Antibody Fv variants against a Cellulomonas STAS domain-containing protein

The binder covers a largely helical surface of a STAS domain-containing protein from Cellulomonas, where nonpolar side chains lie among serines and other polar residues. No binding measurements enter this document, and every structure and effect is a prediction.

Target sequence: MTSLSAGDGAGLIRADHAAPHRLVMSGEVDLAVVSTLRRELGVDDDPVRLAQALDGVDEVDMTEVTFADSSALGVIGALVLARQRAGVAPLRVVGAGMPVRSVLEISGMAAFLDLR

Starting Fv: VH: QVQLQQSDAELVKPGASVKISCKASGYTSTSYYMHWVKQKPEQGLEWIGYIYLGNGDTKYNEKFKGKATLTADKSSSTAYMQLNSLTSEDSAVYFCKMSTVAYWGQGTTLTVSS VL: DIVMTQSQKFMSTSLGNRVSVTCKASQNIDMLLAWFQQKPGQSPKTLIYSALLRLSGVPDRFTGSGSGTDFTLTINNVQSEDLAEYFCQQLDELPLTFGGGTKLEIK

Backbone model:
């Protein structure tokens, strides 16, 4: 995968062709954005299939995220599950501000992340 | 290695107030969410609210607004829950729980008896 | 408030069997569900976050599945130490509500 871009005008998930191991999220990452991502990847709602389609991702940059709901956490959870099953280092999440960090911590997801 | 140590059981009269403490040790961060949970026999578990020790922000289950007040001392890594205007319905075991590392305190039994 | 329903209050099984504890949410909570184990006389212990993610130190015979509104905690090869009450909790919206619990008895 050389490039990936999934958005709905208010939010975006992308991967640069120069750094395909790194996902960048920005804006309001919600069901609309995540549904577009699944459509671009040709996967259904199965978190295992989503994780397989995003194979190789070891970092998610959330610096520009202003809102993340349960759908966005589902993408993070799928990546965590895949890395946990593979026995590799925890997923890195960088730049999460207080609104996003709050949902990651309260949901319990933070227990499985390398938060930077 | 992380431990949450709660204050001892309390026996109090109706109308009184009580302050329950929960001290975290073995955790390197001083900025985390501490949740409080009520457990009555035969009635299961109820989420009371949380406090973020980083800045003192709180959120409450509407059912417990006015009953419970959550505070914290960041320097000692201790969270507190004050329960006011106690009645027999407040008799329960109260747990603290840290979100980030999924640890629960040992529980504090509160008995409100006339 | 999101209502979490564990329709089975009691379950009985034998050592080595497989059991499934179910939990239903009154609305879509995606994957934002935790499972807890509470042994008699003890505080709860977190087993699973995000419906699927087993915490370190939790035996791999405990498996979570489901999303949306229907969730299952499966215990394979049940051991005597699994005698406990099992609760689900949704972590999607405040207040963070619990299911009513399922007591597992081992004969």
């Amino acid at each position: 995968m050389t490039s990936l871009s999934a958005g709905d005008g208010a939010g975006l998930i992308r991967a640069d062709h120069a750094a395909p191991h790194r996902l960048v999220m920005s804006g309001e990452v919600d069901l609309a954005v995540v549904s577009t991502l699944r459509r671009e990847l040709g996967v259904d709602d199965d978190p295992v299939r989503l994780a397989q389609a995003l194979d190789g991702v070891d970092e998610v940059d959330m610096t520009e995220v202003t809102f993340a709901d349960s759908s966005a956490l589902g993408v993070i959870g799928a990546l965590v599950l895949a890395r946990q099953r593979a026995g590799v280092a925890p997923l890195r999440v960088v730049g999460a501000g207080m609104p996003v960090r709050s949902v990651l911590e309260i949901s319990g997801m933070a227990a499985f992340l390398d938060l930077r | 290695q992380v431990q949450l140590q709660q204050s001892d059981a309390e026996l109090v009269k109706p109308g009184a107030s009580v302050k329950i403490s929960c001290k975290a040790s073995g955790y390197t961060s001083t900025s985390y969410y501490m949740h409080w949970v009520k457990q009555k026999p035969e009635q299961g578990l109820e989420w009371i609210g949380y406090i973020y020790l980083g800045n003192g922000d709180t959120k409450y289950n509407e059912k417990f607004k006015g009953k419970a007040t959550l505070t914290a001392d960041k320097s000692s890594s201790t969270a507190y829950m004050q329960l006011n205007s106690l009645t027999s319905e407040d008799s329960a075991v109260y747990f603290c729980k840290m979100s980030t590392v999924a640890y629960w305190g040992q529980g504090t039994t509160l008995t409100v008896s006339s | 408030d999101i209502v979490m329903t564990q329709s089975q209050k009691f379950m009985s099984t034998s050592l080595g069997n497989r059991v499934s504890v179910t939990c239903k949410a009154s609305q879509n909570i995606d994957m934002l569900l935790a499972w807890f184990q509470q042994k008699p006389g003890q505080s709860p212990k977190t087993l699973i976050y995000s419906a699927l993610l087993r915490l370190s130190g939790v035996p791999d015979r405990f498996t979570g599945s489901g999303s949306g509104t229907d969730f299952t905690l499966t215990i394979n090869n049940v051991q005597s130490e699994d005698l406990a009450e099992y609760f689900c909790q949704q972590l999607d919206e405040l207040p963070l509500t619990f299911g009513g619990g399922t007591k597992l008895e081992i004969k």

Numbering runs sequentially along each chain, not by an antibody scheme. Each variant is built on and compared with the template, the best design so far, which is initially the starting Fv.

Variant 1. Light-chain D30N+L32Y+L52W alters CDR-L1 and CDR-L2. Asp30 hydrogen-bonds to target Ser70, Leu32 rests against target Ser70 and Leu73, and Leu52 grazes target Pro47 and Leu81. Applied to this binder, the combination is predicted to be strongly detrimental to binding. No reliable complex emerges, so the new contacts are unknown. The added aromatic bulk may crowd the interface.

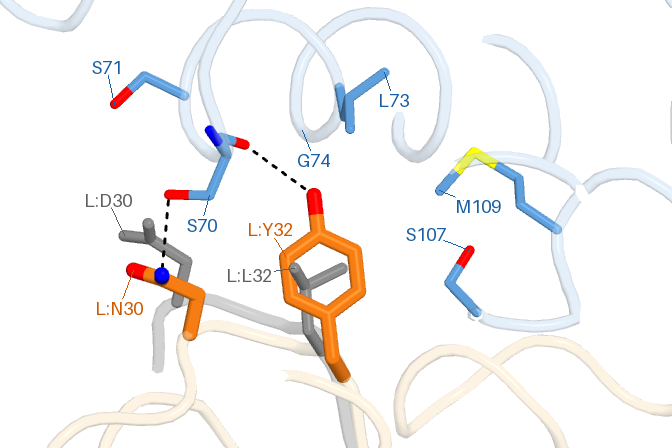
Light-chain L32Y and D30N near target Ser70 and Leu73, with old side chains gray, new ones orange and target residues blue. These views use one predicted model apiece and draw its polar contacts as dashes; the text follows the consensus of the predictions, so the two can differ.

Variant 2. Heavy-chain S31D+T100S changes Ser31 in CDR-H1, which has no lasting target contact, and Thr100 in CDR-H3, which hydrogen-bonds to target Glu105. For this variant, binding probably improves, and it becomes the template. Ser100 bonds to the backbone of target Glu105 and lies against target Ala111, while Asp31 makes no steady contact. Dropping threonine's methyl group may let the loop settle closer, though a contribution from Asp31 cannot be excluded.

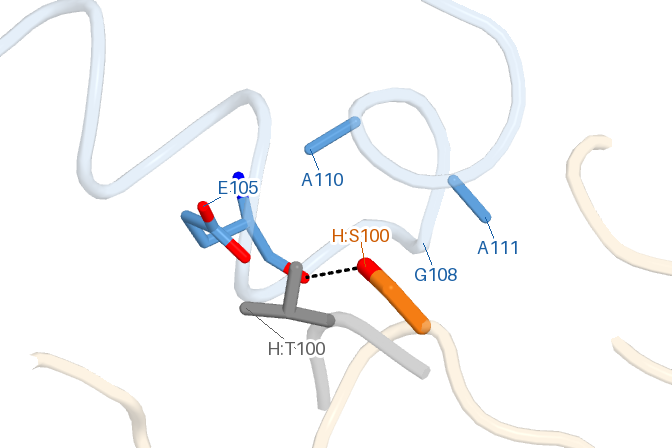
Heavy-chain T100S with target Glu105 and Ala111.

Variant 3. Light-chain D30T+L53W+L91F replaces Asp30 at target Ser70, Leu53 on target Val80, Leu81 and Phe112, and Leu91 of CDR-L3 on target Ser107. Applied to the template, it yields a much looser predicted binder. The model cannot place the Fv with confidence. Both leucines already lie against the target, so there may be no room for larger rings.

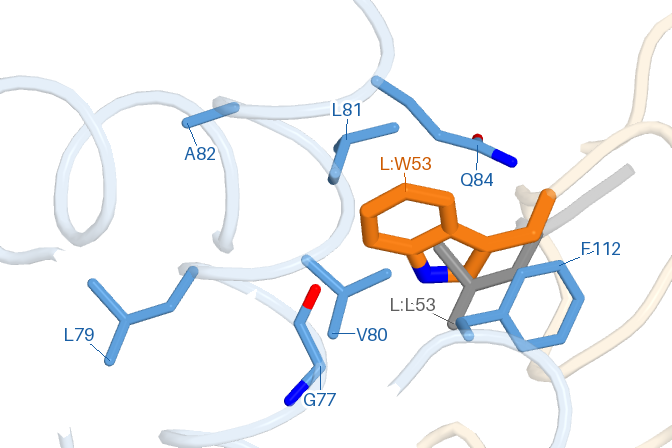
Light-chain L53W, laid onto the template's pose, near target Val80, Leu81 and Phe112.

Variant 4. Heavy-chain L53M + light-chain L55E pairs a CDR-H2 leucine lacking steady contact with a CDR-L2 leucine that touches target Phe112. The prediction: a far worse binder. The complex has no dependable geometry. Glu55 is the likelier cause, since a carboxylate is costly to bury against a phenyl ring.

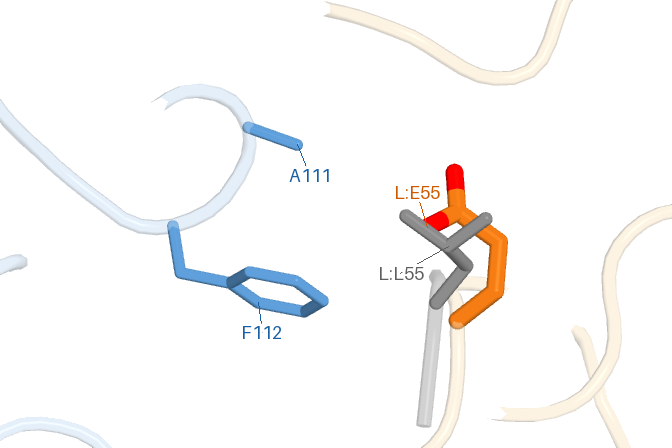
Light-chain L55E, laid onto the template's pose, beside target Ala111 and Phe112.

Variant 5. Heavy-chain Y52H + light-chain D30T changes the CDR-H2 tyrosine on target Met98 and the aspartate bonded to target Ser70. The computed binding call is a loss. His52 and Thr30 keep their predecessors' contacts. Heavy-chain Asp31 gains a salt bridge to target Arg101, but heavy-chain Ser100 leaves target Ala111. The smaller, more polar histidine may cover the methionine less well.

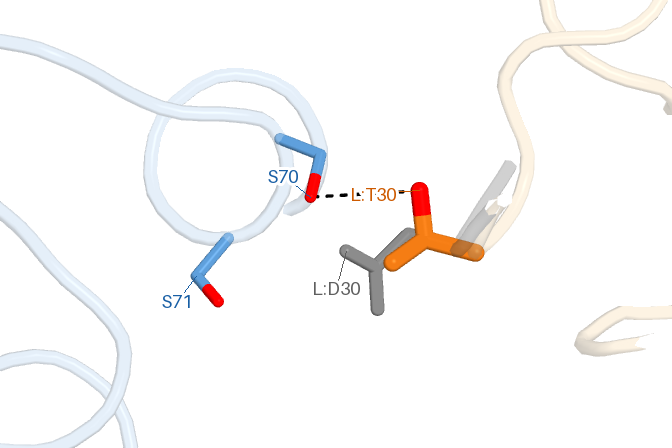
Light-chain D30T with target Ser70 and Ser71.

Variant 6. Heavy-chain Y33K+Y52R replaces Tyr33 of CDR-H1, which spans target Ser102, Glu105 and Ile106, and Tyr52 on target Met98. This variant is likely to bind much less avidly than the template. Lys33 hydrogen-bonds to Ser102, forms a salt bridge with Glu105 and touches Ile106, while Arg52 still reaches Met98. Light-chain Leu96 gains contact with target Ile106, and heavy-chain Ser100 loses target Ala111. Flexible charged chains appear to be poor substitutes for broad rings here, even with a salt bridge.

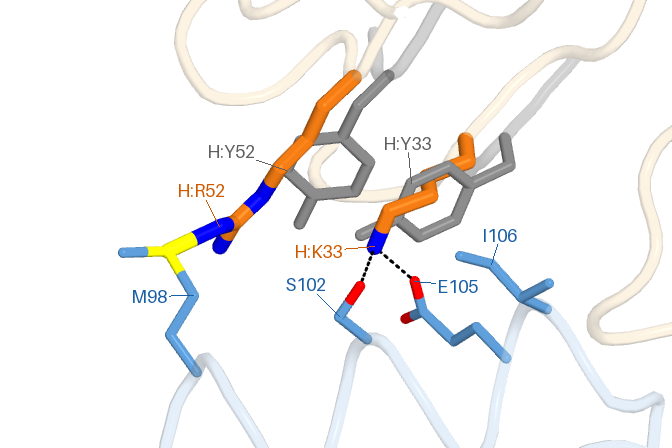
Heavy-chain Y33K and Y52R with target Met98, Ser102, Glu105 and Ile106.

Variant 7. Heavy-chain S100N + light-chain L32R+Y49L changes Ser100 at target Glu105 and Ala111, Leu32 at target Ser70 and Leu73, and framework Tyr49 on target Gly108 and Phe112. The set is predicted to be highly detrimental. Asn100 keeps Ala111 but loses the hydrogen bond, Arg32 trades Leu73 for target Ser107, and Leu49 retains the tyrosine's partners. The missing bond, the new charge and the lost ring could each contribute.

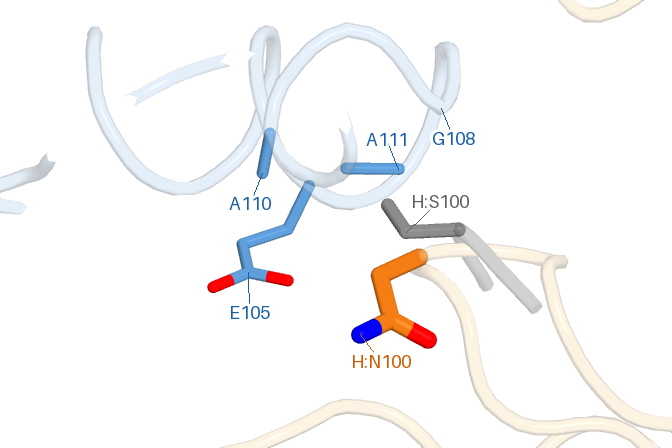
Heavy-chain S100N with target Glu105 and Ala111.

Variant 8. Light-chain D30T+S50A alters Asp30, bonded to target Ser70, and Ser50 of CDR-L2, which brushes target Ser107 and Met109. Binding probably persists about unchanged, and the template stays. Thr30 touches Ser70 without a hydrogen bond, Ala50 only grazes Met109, and heavy-chain Ser100 slips off target Ala111. Asp30 thus seems replaceable, which points toward heavy-chain Y52H as the liability in variant 5.

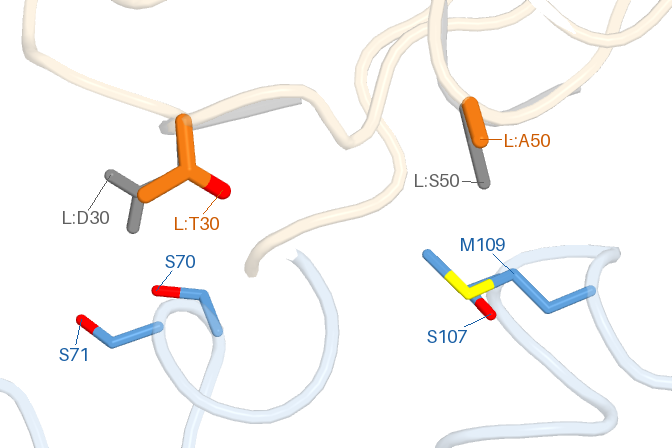
Light-chain D30T and S50A with target Ser70, Ser107 and Met109.

Variant 9. Heavy-chain Y52E + light-chain L53K+L91V replaces Tyr52 on target Met98, Leu53 on target Val80, Leu81 and Phe112, and Leu91 on target Ser107. In the model, this yields a far looser binder. No trustworthy binding arrangement is found. Charges at these nonpolar contacts plausibly disrupt packing, and the shorter valine may add to the damage.

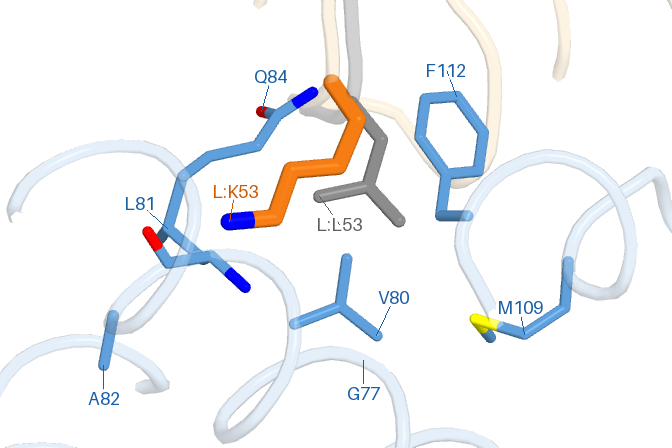
Light-chain L53K, laid onto the template's pose, near target Val80, Leu81 and Phe112.

Variant 10. Heavy-chain V101K + light-chain L52F+L96F changes Val101 in CDR-H3, without steady contact, Leu52 on target Pro47, and Leu96 in CDR-L3, just reaching target Ile106. The prediction: a better binder, and the new template. Phe52 spreads across target Pro47, Gly77 and Leu81, Phe96 sits against Ile106, and Lys101 makes no lasting contact. Light-chain Met31 takes over target Leu73 from light-chain Leu32, and light-chain Leu53 adds target Met109, while heavy-chain Ser100 loses target Ala111. The rings may fill space the leucines left open, although no substitution is tested alone.

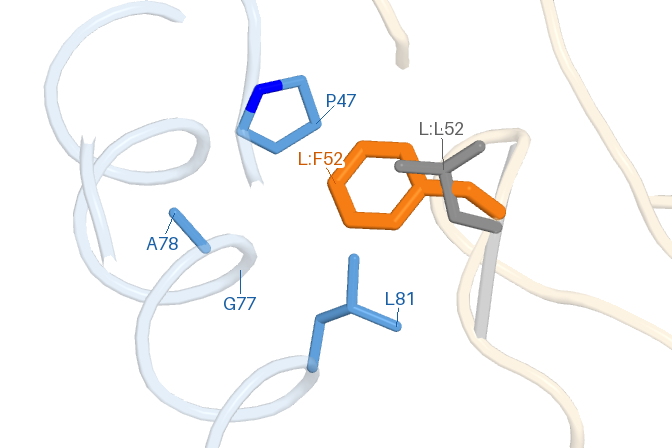
Light-chain L52F with target Pro47, Gly77 and Leu81.

Variant 11. Heavy-chain Y33G + light-chain F52L+L55Q alters Tyr33, which hydrogen-bonds to target Ser102 and covers target Glu105 and Ile106, Phe52 on target Pro47, Gly77 and Leu81, and Leu55 on target Phe112. The predicted binding call is a large loss. Gly33 scarcely reaches Glu105, Leu52 gives up Gly77, and Gln55 only skims Phe112. Heavy-chain Lys59 and Ser99 pick up target Ile106 and Glu105, respectively, but apparently cannot offset the thinner packing.

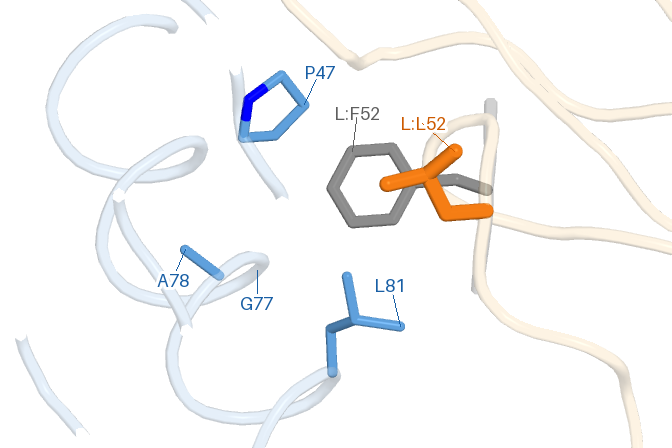
Light-chain F52L with target Pro47, Gly77 and Leu81.

Variant 12. Light-chain L55F+L91N replaces the leucines on target Phe112 and Ser107. This variant is expected to bind far less avidly than the template. Phe55 still meets Phe112, whereas Asn91 makes only glancing contact with target Ile106 and Ser107. Heavy-chain Asp31 pairs with target Arg101 but also approaches the like charge of target Glu105. Weaker packing at position 91 may be responsible, as may a ring ill-suited to position 55.

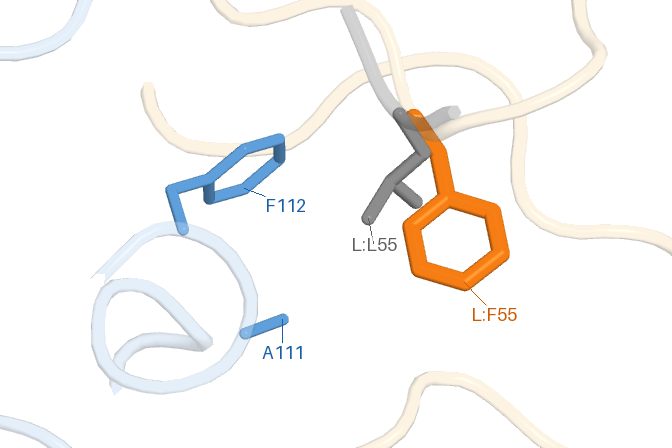
Light-chain L55F with target Ala111 and Phe112.

Variant 13. Light-chain M31Q+L55P changes Met31 of CDR-L1 on target Leu73 and Leu55 on target Phe112. The pair is predicted to be severely detrimental to binding. Gln31 exchanges the Leu73 contact for a hydrogen bond to the backbone of target Ser70. Pro55 still touches Phe112, but light-chain Leu53 loses target Met109. Proline's constrained backbone may distort CDR-L2.

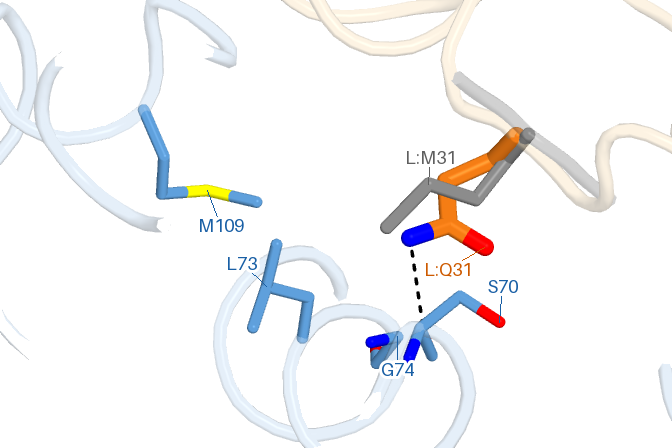
Light-chain M31Q with target Ser70 and Leu73.

Variant 14. Heavy-chain S99V + light-chain L32I+F52L alters Ser99 of CDR-H3, bonded to the backbone of target Glu105, Leu32 on target Ser70, and Phe52 on target Pro47, Gly77 and Leu81. Binding probably stays much the same, and the template is kept. Val99 lightly touches target Glu105 through Gly108, and heavy-chain Ser100 now rests on Glu105. Ile32 reaches target Ser70, Leu73 and Ser107, while Leu52 retains only Pro47. Gains elsewhere may balance the lost ring.

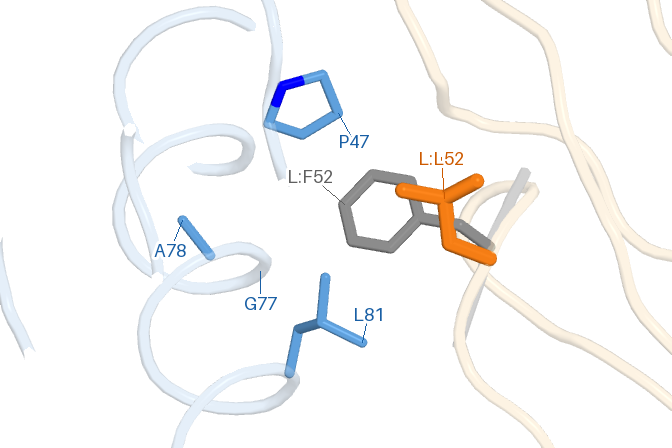
Light-chain F52L with target Pro47, Gly77 and Leu81.

Variant 15. Heavy-chain S99V + light-chain M31Q replaces Ser99, bonded to the target Glu105 backbone, and Met31 on target Leu73. Applied to the template, it yields a tighter predicted binder and is carried forward. Val99 skims target Glu105 through Gly108 and Ala111, heavy-chain Ser100 lies against Glu105, and Gln31 bonds to the target Ser70 backbone. A closer CDR-H3 fit, the new hydrogen bond, or both may account for the gain. Gln31 is evidently acceptable, which implicates light-chain Pro55 in variant 13.

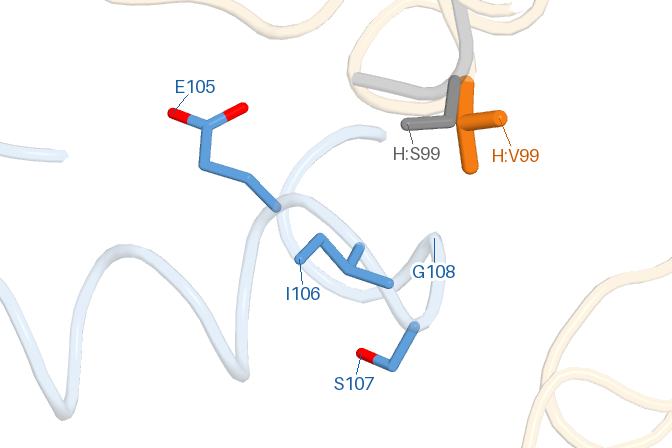
Heavy-chain S99V with target Glu105, Ile106, Ser107 and Gly108.

Variant 16. Light-chain L32A+F96I changes Leu32 on target Ser70 and Phe96 on target Ile106. The prediction: a much worse binder. Neither smaller side chain holds a target contact. The hydrogen bonds from heavy-chain Tyr33 to target Ser102 and from light-chain Gln31 to target Ser70 also vanish, suggesting that the lost packing supports neighboring polar contacts.

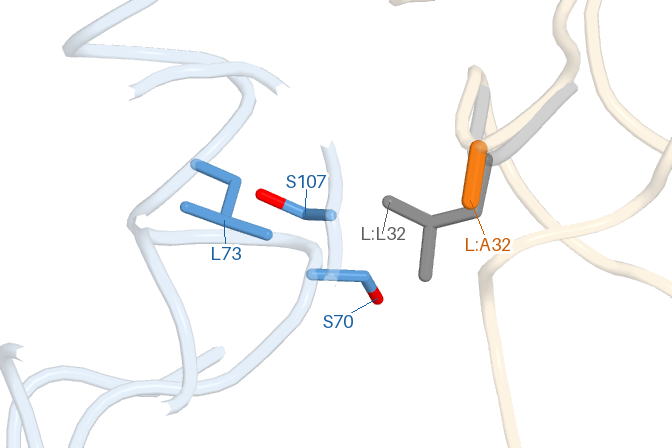
Light-chain L32A with target Ser70, Leu73 and Ser107.

The best design is variant 15, carrying heavy-chain S31D+S99V+T100S+V101K and light-chain M31Q+L52F+L96F. Its interface is confidently modelled, and it is predicted to bind far better than the starting Fv.

Final Fv: VH: QVQLQQSDAELVKPGASVKISCKASGYTSTDYYMHWVKQKPEQGLEWIGYIYLGNGDTKYNEKFKGKATLTADKSSSTAYMQLNSLTSEDSAVYFCKMVSKAYWGQGTTLTVSS VL: DIVMTQSQKFMSTSLGNRVSVTCKASQNIDQLLAWFQQKPGQSPKTLIYSAFLRLSGVPDRFTGSGSGTDFTLTINNVQSEDLAEYFCQQLDELPFTFGGGTKLEIK

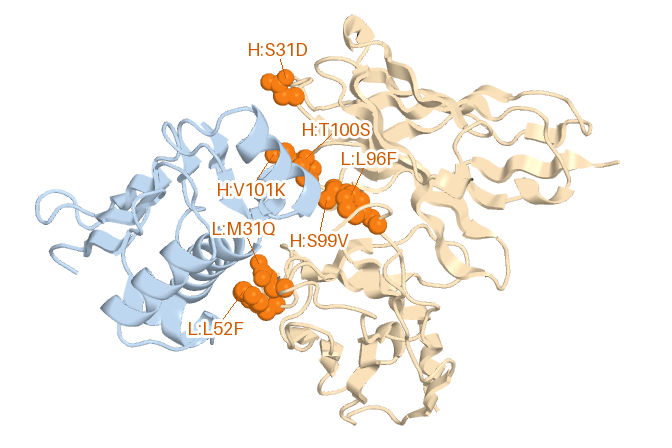
The final complex, with the target pale blue, the binder pale orange and side chains that differ from the start as orange spheres.

The predictions favor close, uncharged packing on this target, although substitutions always come in groups and individual preferences remain inferences. Target Val80, Leu81, Met109 and Phe112 are best met by light-chain Leu53 and Leu55, with Tyr49 alongside. Target Met98, Ser102 and Ile106 favor aromatic cover from heavy-chain Tyr33, Tyr50 and Tyr52 and light-chain Phe96. Light-chain Phe52 suits target Pro47, Gly77 and Leu81, and light-chain Leu91 suits target Ser107.

Near target Glu105 and Ala111, the favored pairing is heavy-chain Val99 with a small hydrogen-bonding Ser100. At target Ser70, it is light-chain Gln31 bonding to the backbone, with leucine or possibly isoleucine at position 32 and either aspartate or threonine at position 30.

The predictions argue against replacing light-chain Leu53, Leu55 or Leu91, putting charges in place of heavy-chain Tyr33 or Tyr52, and shrinking light-chain Leu32 and Phe96 together. Added rings are favored where the original contact is light, and a new salt bridge does not by itself signal better predicted binding.